# Recognizing the helical face of a hemerythrin-like protein

A binder that settles against a set of helices must cover their nonpolar side chains without stranding the polar groups in between, which give up water when the surfaces meet. A hemerythrin-like domain-containing protein from Pseudomonadota poses this problem, with a site where methionine, leucine and tyrosine lie among acidic and basic residues. The candidate partner is a helical minibinder of 63 residues.

Target sequence: MPQIEHFQAIEWEESMATGIDSIDKQHHYLVETLQEMNTKLLDDDSEILLSHVVKDLLGYALMHFETEEALMQRYDYATACPEEAQAHIAQHRDFSHQVVTVRDQLREGQKVSRVEILRFLNHWLRDHVLGIDQSLGRFLREKMR

Starting binder: MSEVEQLVARNREKMKRLMKKNGIDPGELPEIPADLFDGDDDEDYTRAFEYFMPIFHKYADLL

A model of the two together, with the target as the first chain:
Amino acid sequence: MPQIEHFQAIEWEESMATGIDSIDKQHHYLVETLQEMNTKLLDDDSEILLSHVVKDLLGYALMHFETEEALMQRYDYATACPEEAQAHIAQHRDFSHQVVTVRDQLREGQKVSRVEILRFLNHWLRDHVLGIDQSLGRFLREKMR
Amino acid sequence: MSEVEQLVARNREKMKRLMKKNGIDPGELPEIPADLFDGDDDEDYTRAFEYFMPIFHKYADLL
């Protein structure tokens, strides 16, 4: 395998499963999308490609976050687990802000490091899914029975 | 209505506004599948995501 420019590419792991079918299917899709980005951006250093894949990911991620936040609202996660709910939403907002910043920099023709973007995306998604999404999943499994 | 119905409506409205701002006819958005909301919560959220995936892909440059 070629050296992947100082980041560890995300791969699906069984420990990523939350046990909530909709969340898990969306996580699979996000992991696959990011894996395709890793491959495409290593093979082609076009700025147009970078801009397109960043916008693709942003759309998918925002819809996924809305899905999780809707489930949180449906089952009163913020009432049951106020600190966990606040931290979870804060992670969604921080990710969204960082990706929107990259999108805006690309729109303005600013140089952005594709390696740093890929490192951020791969690291963030793994940590989010393996961390705070597991807490949400455990809560939802109890409520959705 | 249901929270998933509200999520779909909200995101369709956002997409329509973005399309209109960019000179694209909002009527080009695909119709909501008639059976999208016929399942349980998991099934409905899955169908909503699957409905929006190609839309976000097609209109990514507007985001």

Every structure and effect described here is a computed prediction, not a measurement. Each variant is made from the incumbent, the best design so far, and ranked against it. Mutations are always in the binder, and target residues are labelled as such.

## 1. Leu7Asn, Phe52Met and Ala60Ser

Leu7 rests against target Met63 and Glu66, Phe52 against target Met63, and Ala60 against target Lys55 and Asp56. Taken together, the three mutations are predicted to hurt binding, so the starting design remains the incumbent.

Met52 keeps the methionine contact and Ser60 adds hydrogen bonds to target His52 and Asp56, but Asn7 scarcely reaches the target. Lost nonpolar contact may outweigh the new bonds, though no mutation is tested alone.

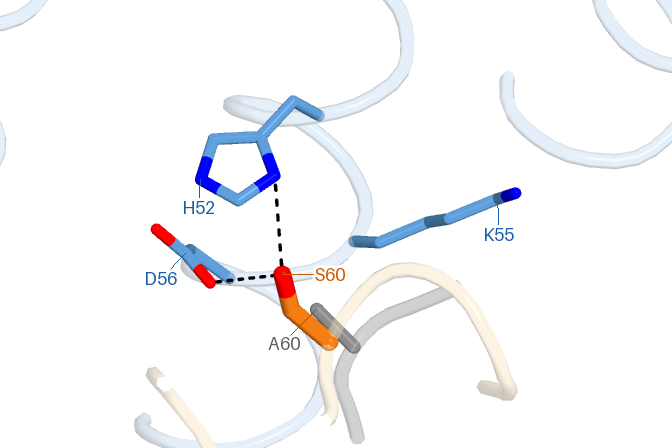
Ala60Ser beside target His52, Lys55 and Asp56, with the old side chain in gray, the new one in orange and target residues in blue. Throughout, dashed lines are the polar contacts of just the one model drawn; the text counts only contacts that most of the models share.

## 2. Phe49Val and Phe56Tyr

Phe49 lies against target Gln26, Tyr29 and Met63, while Phe56 covers target Gly59, Tyr60 and Met63. For this variant, the predicted affinity declines, and both mutations are dropped.

No reliable pose emerges, so the new contacts are unknown. Valine may leave a gap, or the tyrosine hydroxyl may be poorly accommodated.

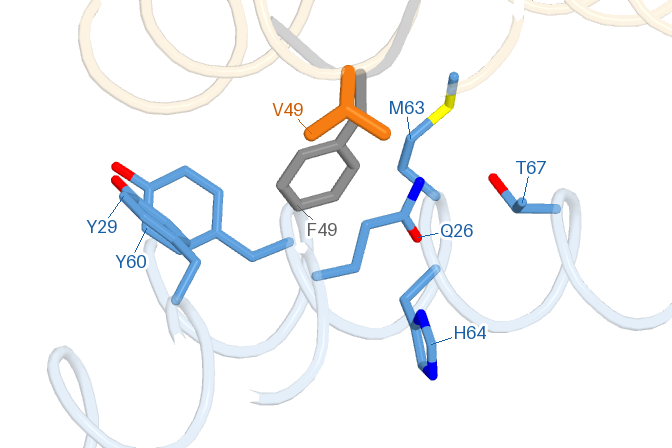
Phe49Val laid onto the earlier design's pose, near target Gln26, Tyr29 and Met63.

## 3. Tyr45Phe

Tyr45 sits on target Thr67, Ala70 and Leu71. Against the incumbent, Tyr45Phe is predicted to bind far more strongly, and it takes over.

Phe45 touches the same residues, while Glu3 gains contact with target Ala70 and Leu63 with target Lys55. Only a hydroxyl has been removed, which suggests that this methyl-rich patch suits the ring but offers little to repay stripping water from a polar group.

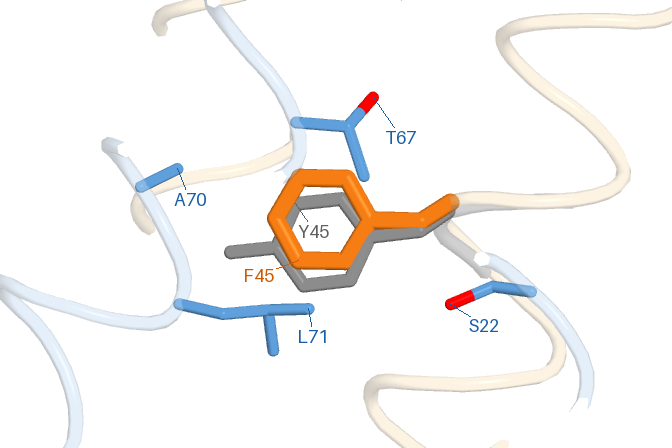
Tyr45Phe with target Ser22, Thr67, Ala70 and Leu71.

## 4. Met53Lys, His57Arg and Ala60Arg

Met53 leans on target Tyr29. His57 hydrogen-bonds to target Asp56, which Ala60 also touches. Modelled affinity after these mutations stands below that of the incumbent, and none is kept.

Lys53 still meets target Tyr29, and salt bridges form from Arg60 to target Asp56 and from Asp61 to target Lys55. However, Arg57 only grazes the surface, Asp61 loses its hydrogen bond to target His52, and Leu63 leaves target Lys55. The new ion pairs may be a poor exchange for those contacts.

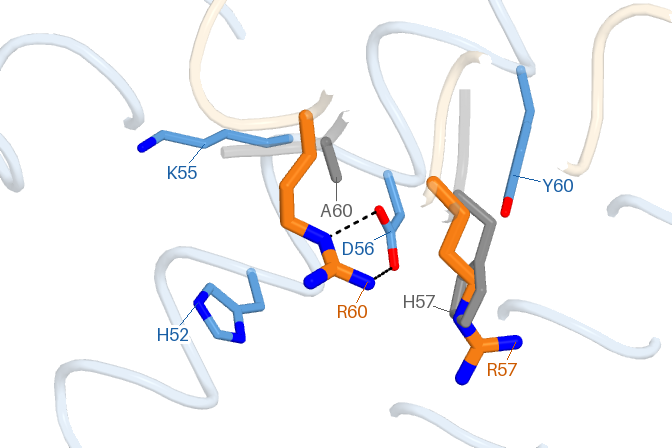
Ala60Arg and His57Arg with target His52, Lys55, Asp56 and Tyr60.

## 5. Asp41Thr and Phe52Arg

Asp41 forms a salt bridge with target Arg74 and a hydrogen bond with target Tyr75, while Phe52 covers target Met63. All told, this variant is expected to bind far more weakly, and the incumbent stays.

Neither new residue holds a steady contact. The pose shifts, parting Leu7 from target Met63 and breaking the salt bridge from Arg10 to target Glu66. Putting a charge where a ring covered methionine is plausibly costly, but its share cannot be separated from that of losing Asp41.

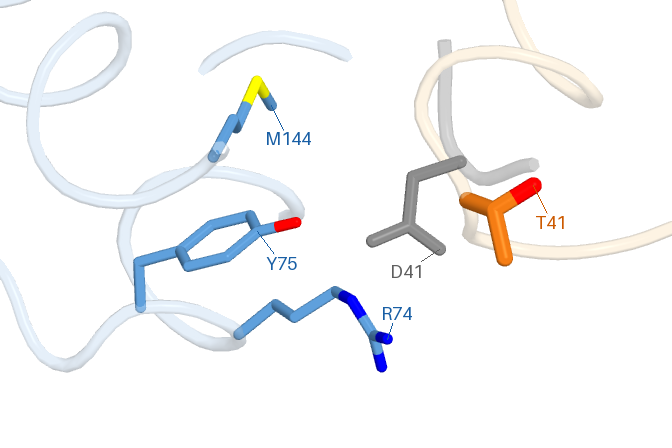
Asp41Thr with target Arg74, Tyr75 and Met144.

## 6. Leu7Glu and Phe49Tyr

Leu7 contacts target Met63 and Glu66, and Phe49 nestles among target Gln26, Tyr29 and Met63. The computed affinity marks a steep decline from the incumbent, so the pair is set aside.

Glu7 gives up the methionine and brings its negative charge close to target Glu66. Tyr49 keeps the old contacts and adds target His64, but Asp42 loses a hydrogen bond to the backbone of target Ser22. Charge repulsion and an awkwardly placed hydroxyl could both contribute.

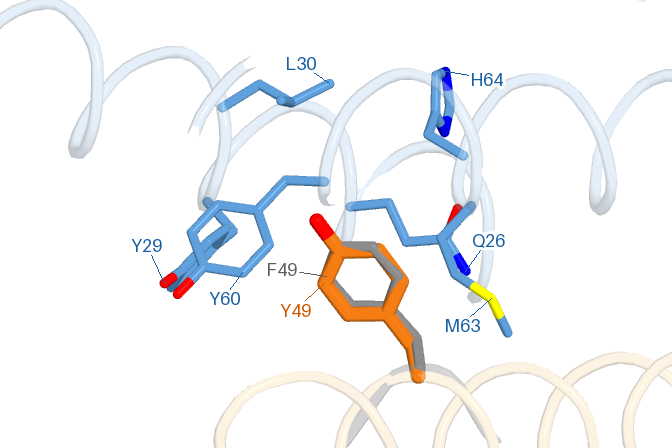
Phe49Tyr among target Gln26, Tyr29, Met63 and His64.

## 7. Phe49Tyr

Here the only change is a hydroxyl on the ring that touches target Gln26, Tyr29 and Met63. Considered alone, Phe49Tyr is predicted to hurt binding severely, and Phe49 is retained.

The variant cannot be placed with confidence, so contacts offer no explanation. Still, this mutation needs no help from Leu7Glu to cause a large loss. The likely inference is that the site lacks either room or a good partner for the hydroxyl.

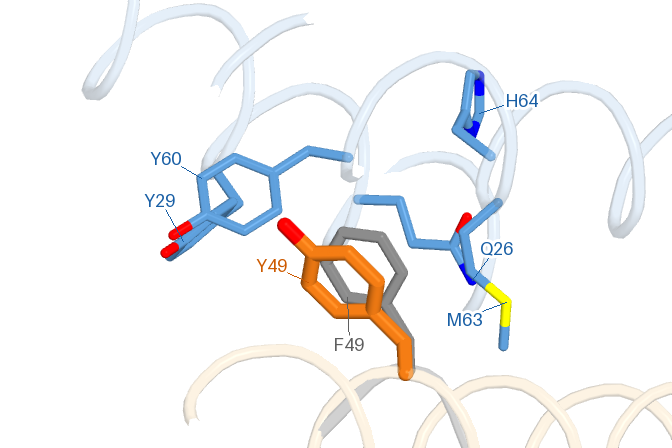
Phe49Tyr laid onto the earlier design's pose, near target Gln26, Tyr29, Met63 and His64.

## 8. Ala48Val

Ala48 only brushes target Met63. For the Ala48Val variant, the predicted affinity holds about steady, and the incumbent keeps its place.

Val48 finds no lasting contact, although Asn11 and Met53 now reach target Met63. Position 48 seems to lie at the margin of the interface, where a little extra bulk matters little.

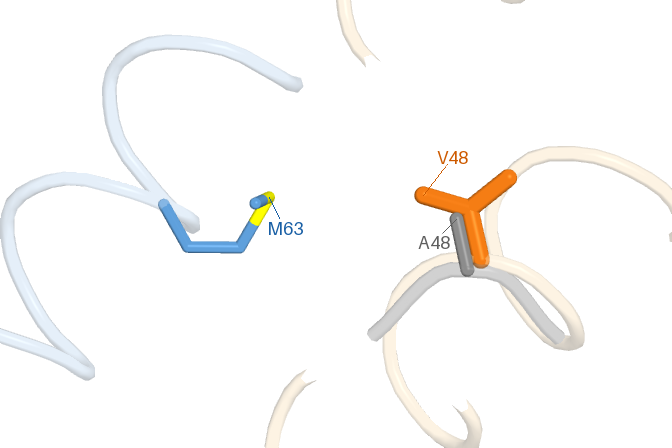
Ala48Val with target Met63.

## 9. Glu3Pro and Phe56Leu

Glu3 touches target Ala70 and Arg74, and Phe56 spans target Gly59, Tyr60 and Met63. Compared with the incumbent, the variant has stronger modelled binding, and both mutations are carried forward.

Pro3 keeps the same neighbors, Leu56 holds target Tyr60 and Met63, and Asn11 gains contact with that methionine. Proline is often tolerated in the first turn of a helix, and leucine may let the surfaces settle together more comfortably. Either mutation could account for the gain.

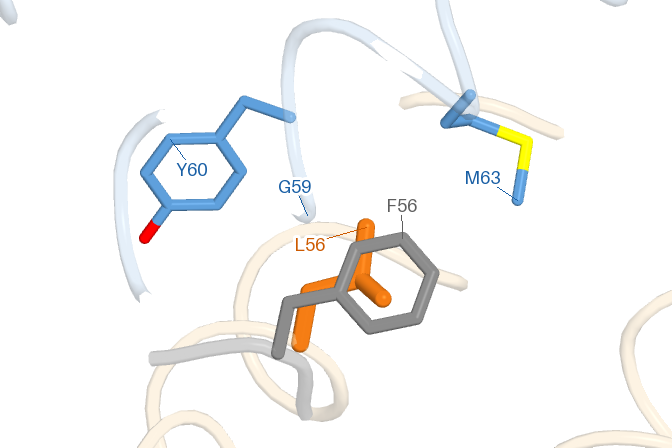
Phe56Leu with target Gly59, Tyr60 and Met63.

## 10. Met53Lys

Met53, now mutated on its own, lies against target Tyr29. Predicted affinity after Met53Lys stands far below that of the incumbent, which is unchanged.

The pose shifts, and Lys53 lies against target Asp56 instead. Asp42 gains a salt bridge to target Lys25, while Asp41 loses its bridge to target Arg74. In this background, trading a nonpolar side chain for a charged one appears to tip the binder into a less favorable position.

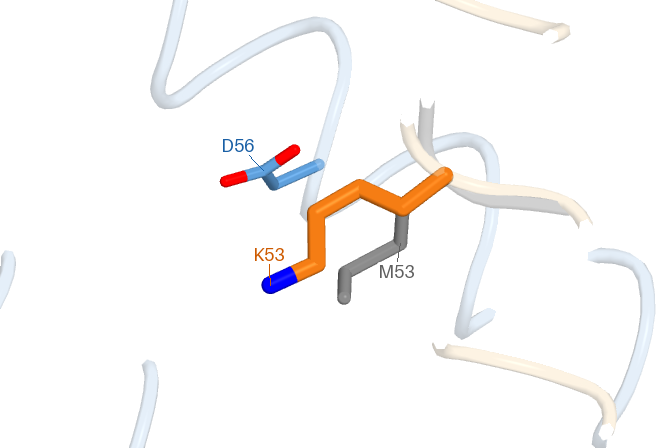
Met53Lys with target Asp56, the old binder laid onto the new pose.

## 11. Asp41Tyr and His57Tyr

Asp41 makes polar bonds to target Arg74 and Tyr75, and His57 hydrogen-bonds to target Asp56 and Tyr60. Overall, the variant is computed to bind far more weakly and is discarded.

Its pose is too uncertain to interpret. Bulky rings replace polar links near both ends of the second helix, and either might disturb the fit.

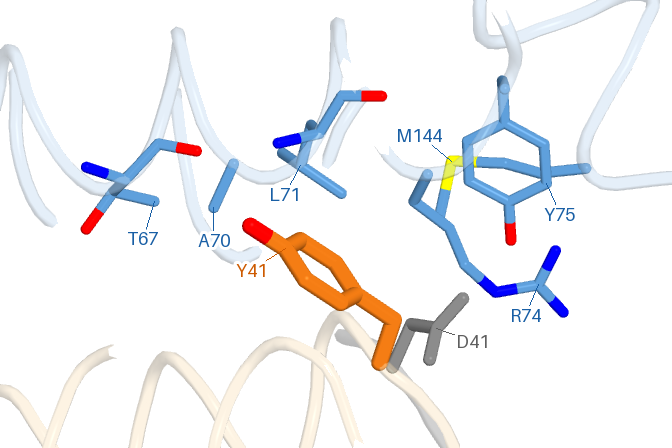
Asp41Tyr laid onto the earlier design's pose, near target Leu71, Arg74 and Tyr75.

## 12. Ala60Ile

The small Ala60 sits against target Asp56. For Ala60Ile, the affinity prediction is a sharp fall from the incumbent, so alanine stays.

Ile60 touches target His52, Lys55 and Asp56, but its neighbors suffer. Leu56 leaves target Met63, His57 loses its hydrogen bond to target Asp56, and Asp61 no longer rests on target His52. The branched side chain probably acts as a wedge. Ser60 and Arg60 also appear in lower-ranked variants, consistent with a preference for a small nonpolar residue.

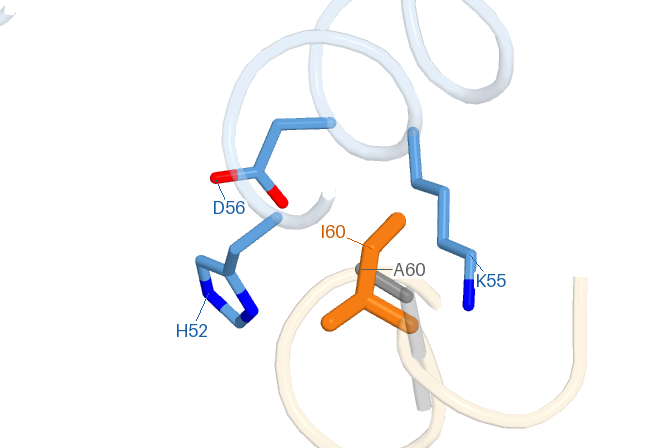
Ala60Ile with target His52, Lys55 and Asp56.

## 13. Phe45Leu, Leu56Tyr and Leu63Trp

Phe45 covers target Thr67, Ala70 and Leu71, and Leu56 meets target Tyr60 and Met63. The terminal Leu63 touches target Lys55 and hydrogen-bonds through its backbone to target Arg103 and Arg107. As a set, these mutations are expected to hurt binding greatly, and none is adopted.

Leu45 misses target Ala70, Tyr56 adds target Gly59, and Trp63 moves onto that glycine while keeping the backbone bond only to target Arg107. Asp41 also loses its bond to target Tyr75. Leucine may underfill the patch beneath position 45, though the two larger rings could be responsible too.

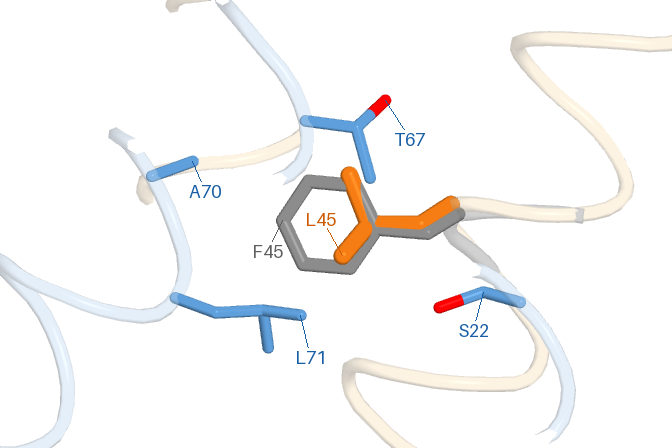
Phe45Leu with target Ser22, Thr67, Ala70 and Leu71.

## 14. Pro3Glu, Asp41Ile and Met53Lys

Pro3 contacts target Ala70 and Arg74, Asp41 bonds to target Arg74 and Tyr75, and Met53 rests on target Tyr29. For this variant, the predicted affinity improves, and it becomes the incumbent.

Ile41 lies against target Leu71 and Arg74, extending the nonpolar contact beside Phe45, while the restored Glu3 takes over the salt bridge to that arginine. Lys53 stays on target Tyr29, and Leu56 gains target Gly59. Since Met53Lys alone fares badly, its companions may hold the pose firmly enough to accommodate it. The result does not show that lysine itself helps.

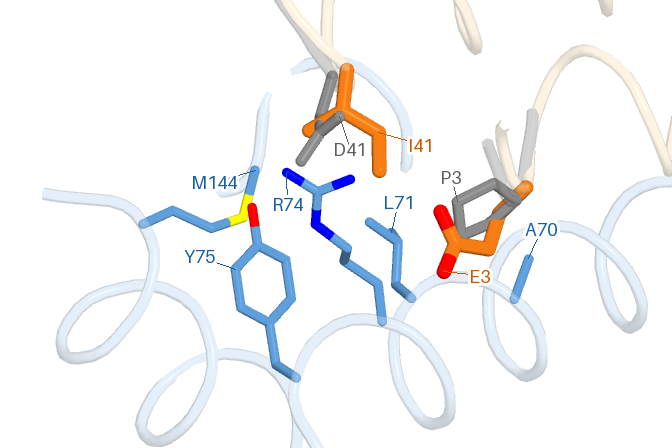
Asp41Ile and Pro3Glu with target Ala70, Leu71, Arg74 and Tyr75.

## 15. Glu3Pro, Phe45Leu and Leu62Phe

Glu3 pairs with target Arg74, Phe45 sits on target Thr67, Ala70 and Leu71, and Leu62 hardly reaches target Arg107. Against the incumbent, predicted binding is far weaker, and the mutations are left behind.

There is no dependable pose to explain the loss. Proline cannot supply the salt bridge, which may matter more now that Asp41 is gone. Phe45Leu again accompanies a large decline, though again with other mutations.

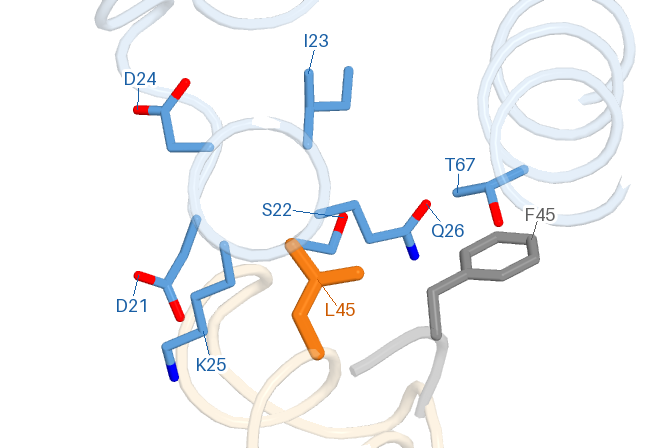
Phe45Leu laid onto the earlier design's pose, near target Ser22, Gln26 and Thr67.

## 16. Lys14Asn

Lys14 forms a salt bridge with target Glu66. Computed affinity after Lys14Asn stands far below that of the incumbent, so lysine is kept.

The placement of this variant is uncertain. Asparagine is shorter and uncharged, so the simplest inference is that the ion pair helps anchor the first helix.

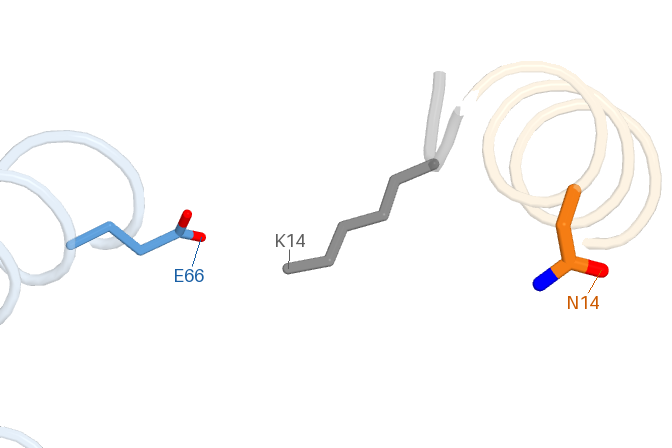
Lys14Asn laid onto the earlier design's pose, beside target Glu66.

## The best design and what the site favors

Variant 14 ranks best overall, with a confidently modelled interface and predicted binding far better than that of the start. It differs from the start by Asp41Ile, Tyr45Phe, Met53Lys and Phe56Leu.

Final binder: MSEVEQLVARNREKMKRLMKKNGIDPGELPEIPADLFDGDIDEDFTRAFEYFKPILHKYADLL

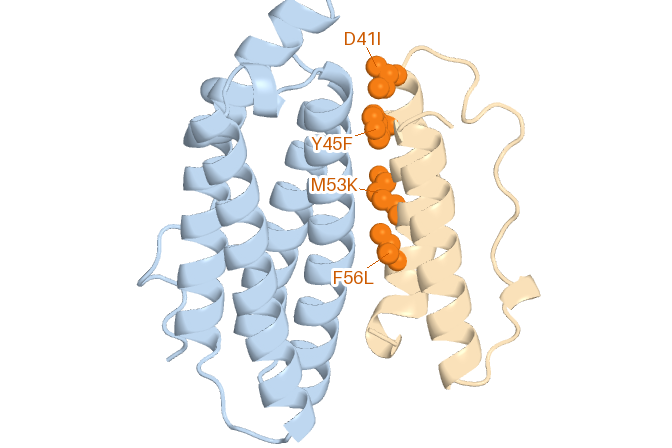
The whole final complex, with the target in pale blue, the binder in pale orange and the side chains that differ from the start as orange spheres.

The predictions favor a nonpolar stripe along the binder's second helix. Phe45 covers target Thr67, Ala70 and Leu71, while Phe49, Phe52 and Leu56 gather around target Met63. The clearest preferences are for phenylalanine over tyrosine at positions 45 and 49, and for alanine over isoleucine at position 60. Support for Leu7, Ile41, Phe52 and Leu56 comes only from combined mutations.

Around this stripe, they favor matched polar partners. Lys14, accompanied by Arg10 and Asn11, meets target Glu66, and His57 hydrogen-bonds to target Asp56 and Tyr60. Target Arg74 takes an acidic partner from binder position 3 or 41.

The changes to avoid, on these predictions, are hydroxyls on the central rings, bulk at position 60 and loss of the positive charge at position 14. Charges at positions 7 and 52 and smaller side chains at 45 and 49 are suspect, and lysine at 53 appears acceptable only with suitable changes elsewhere.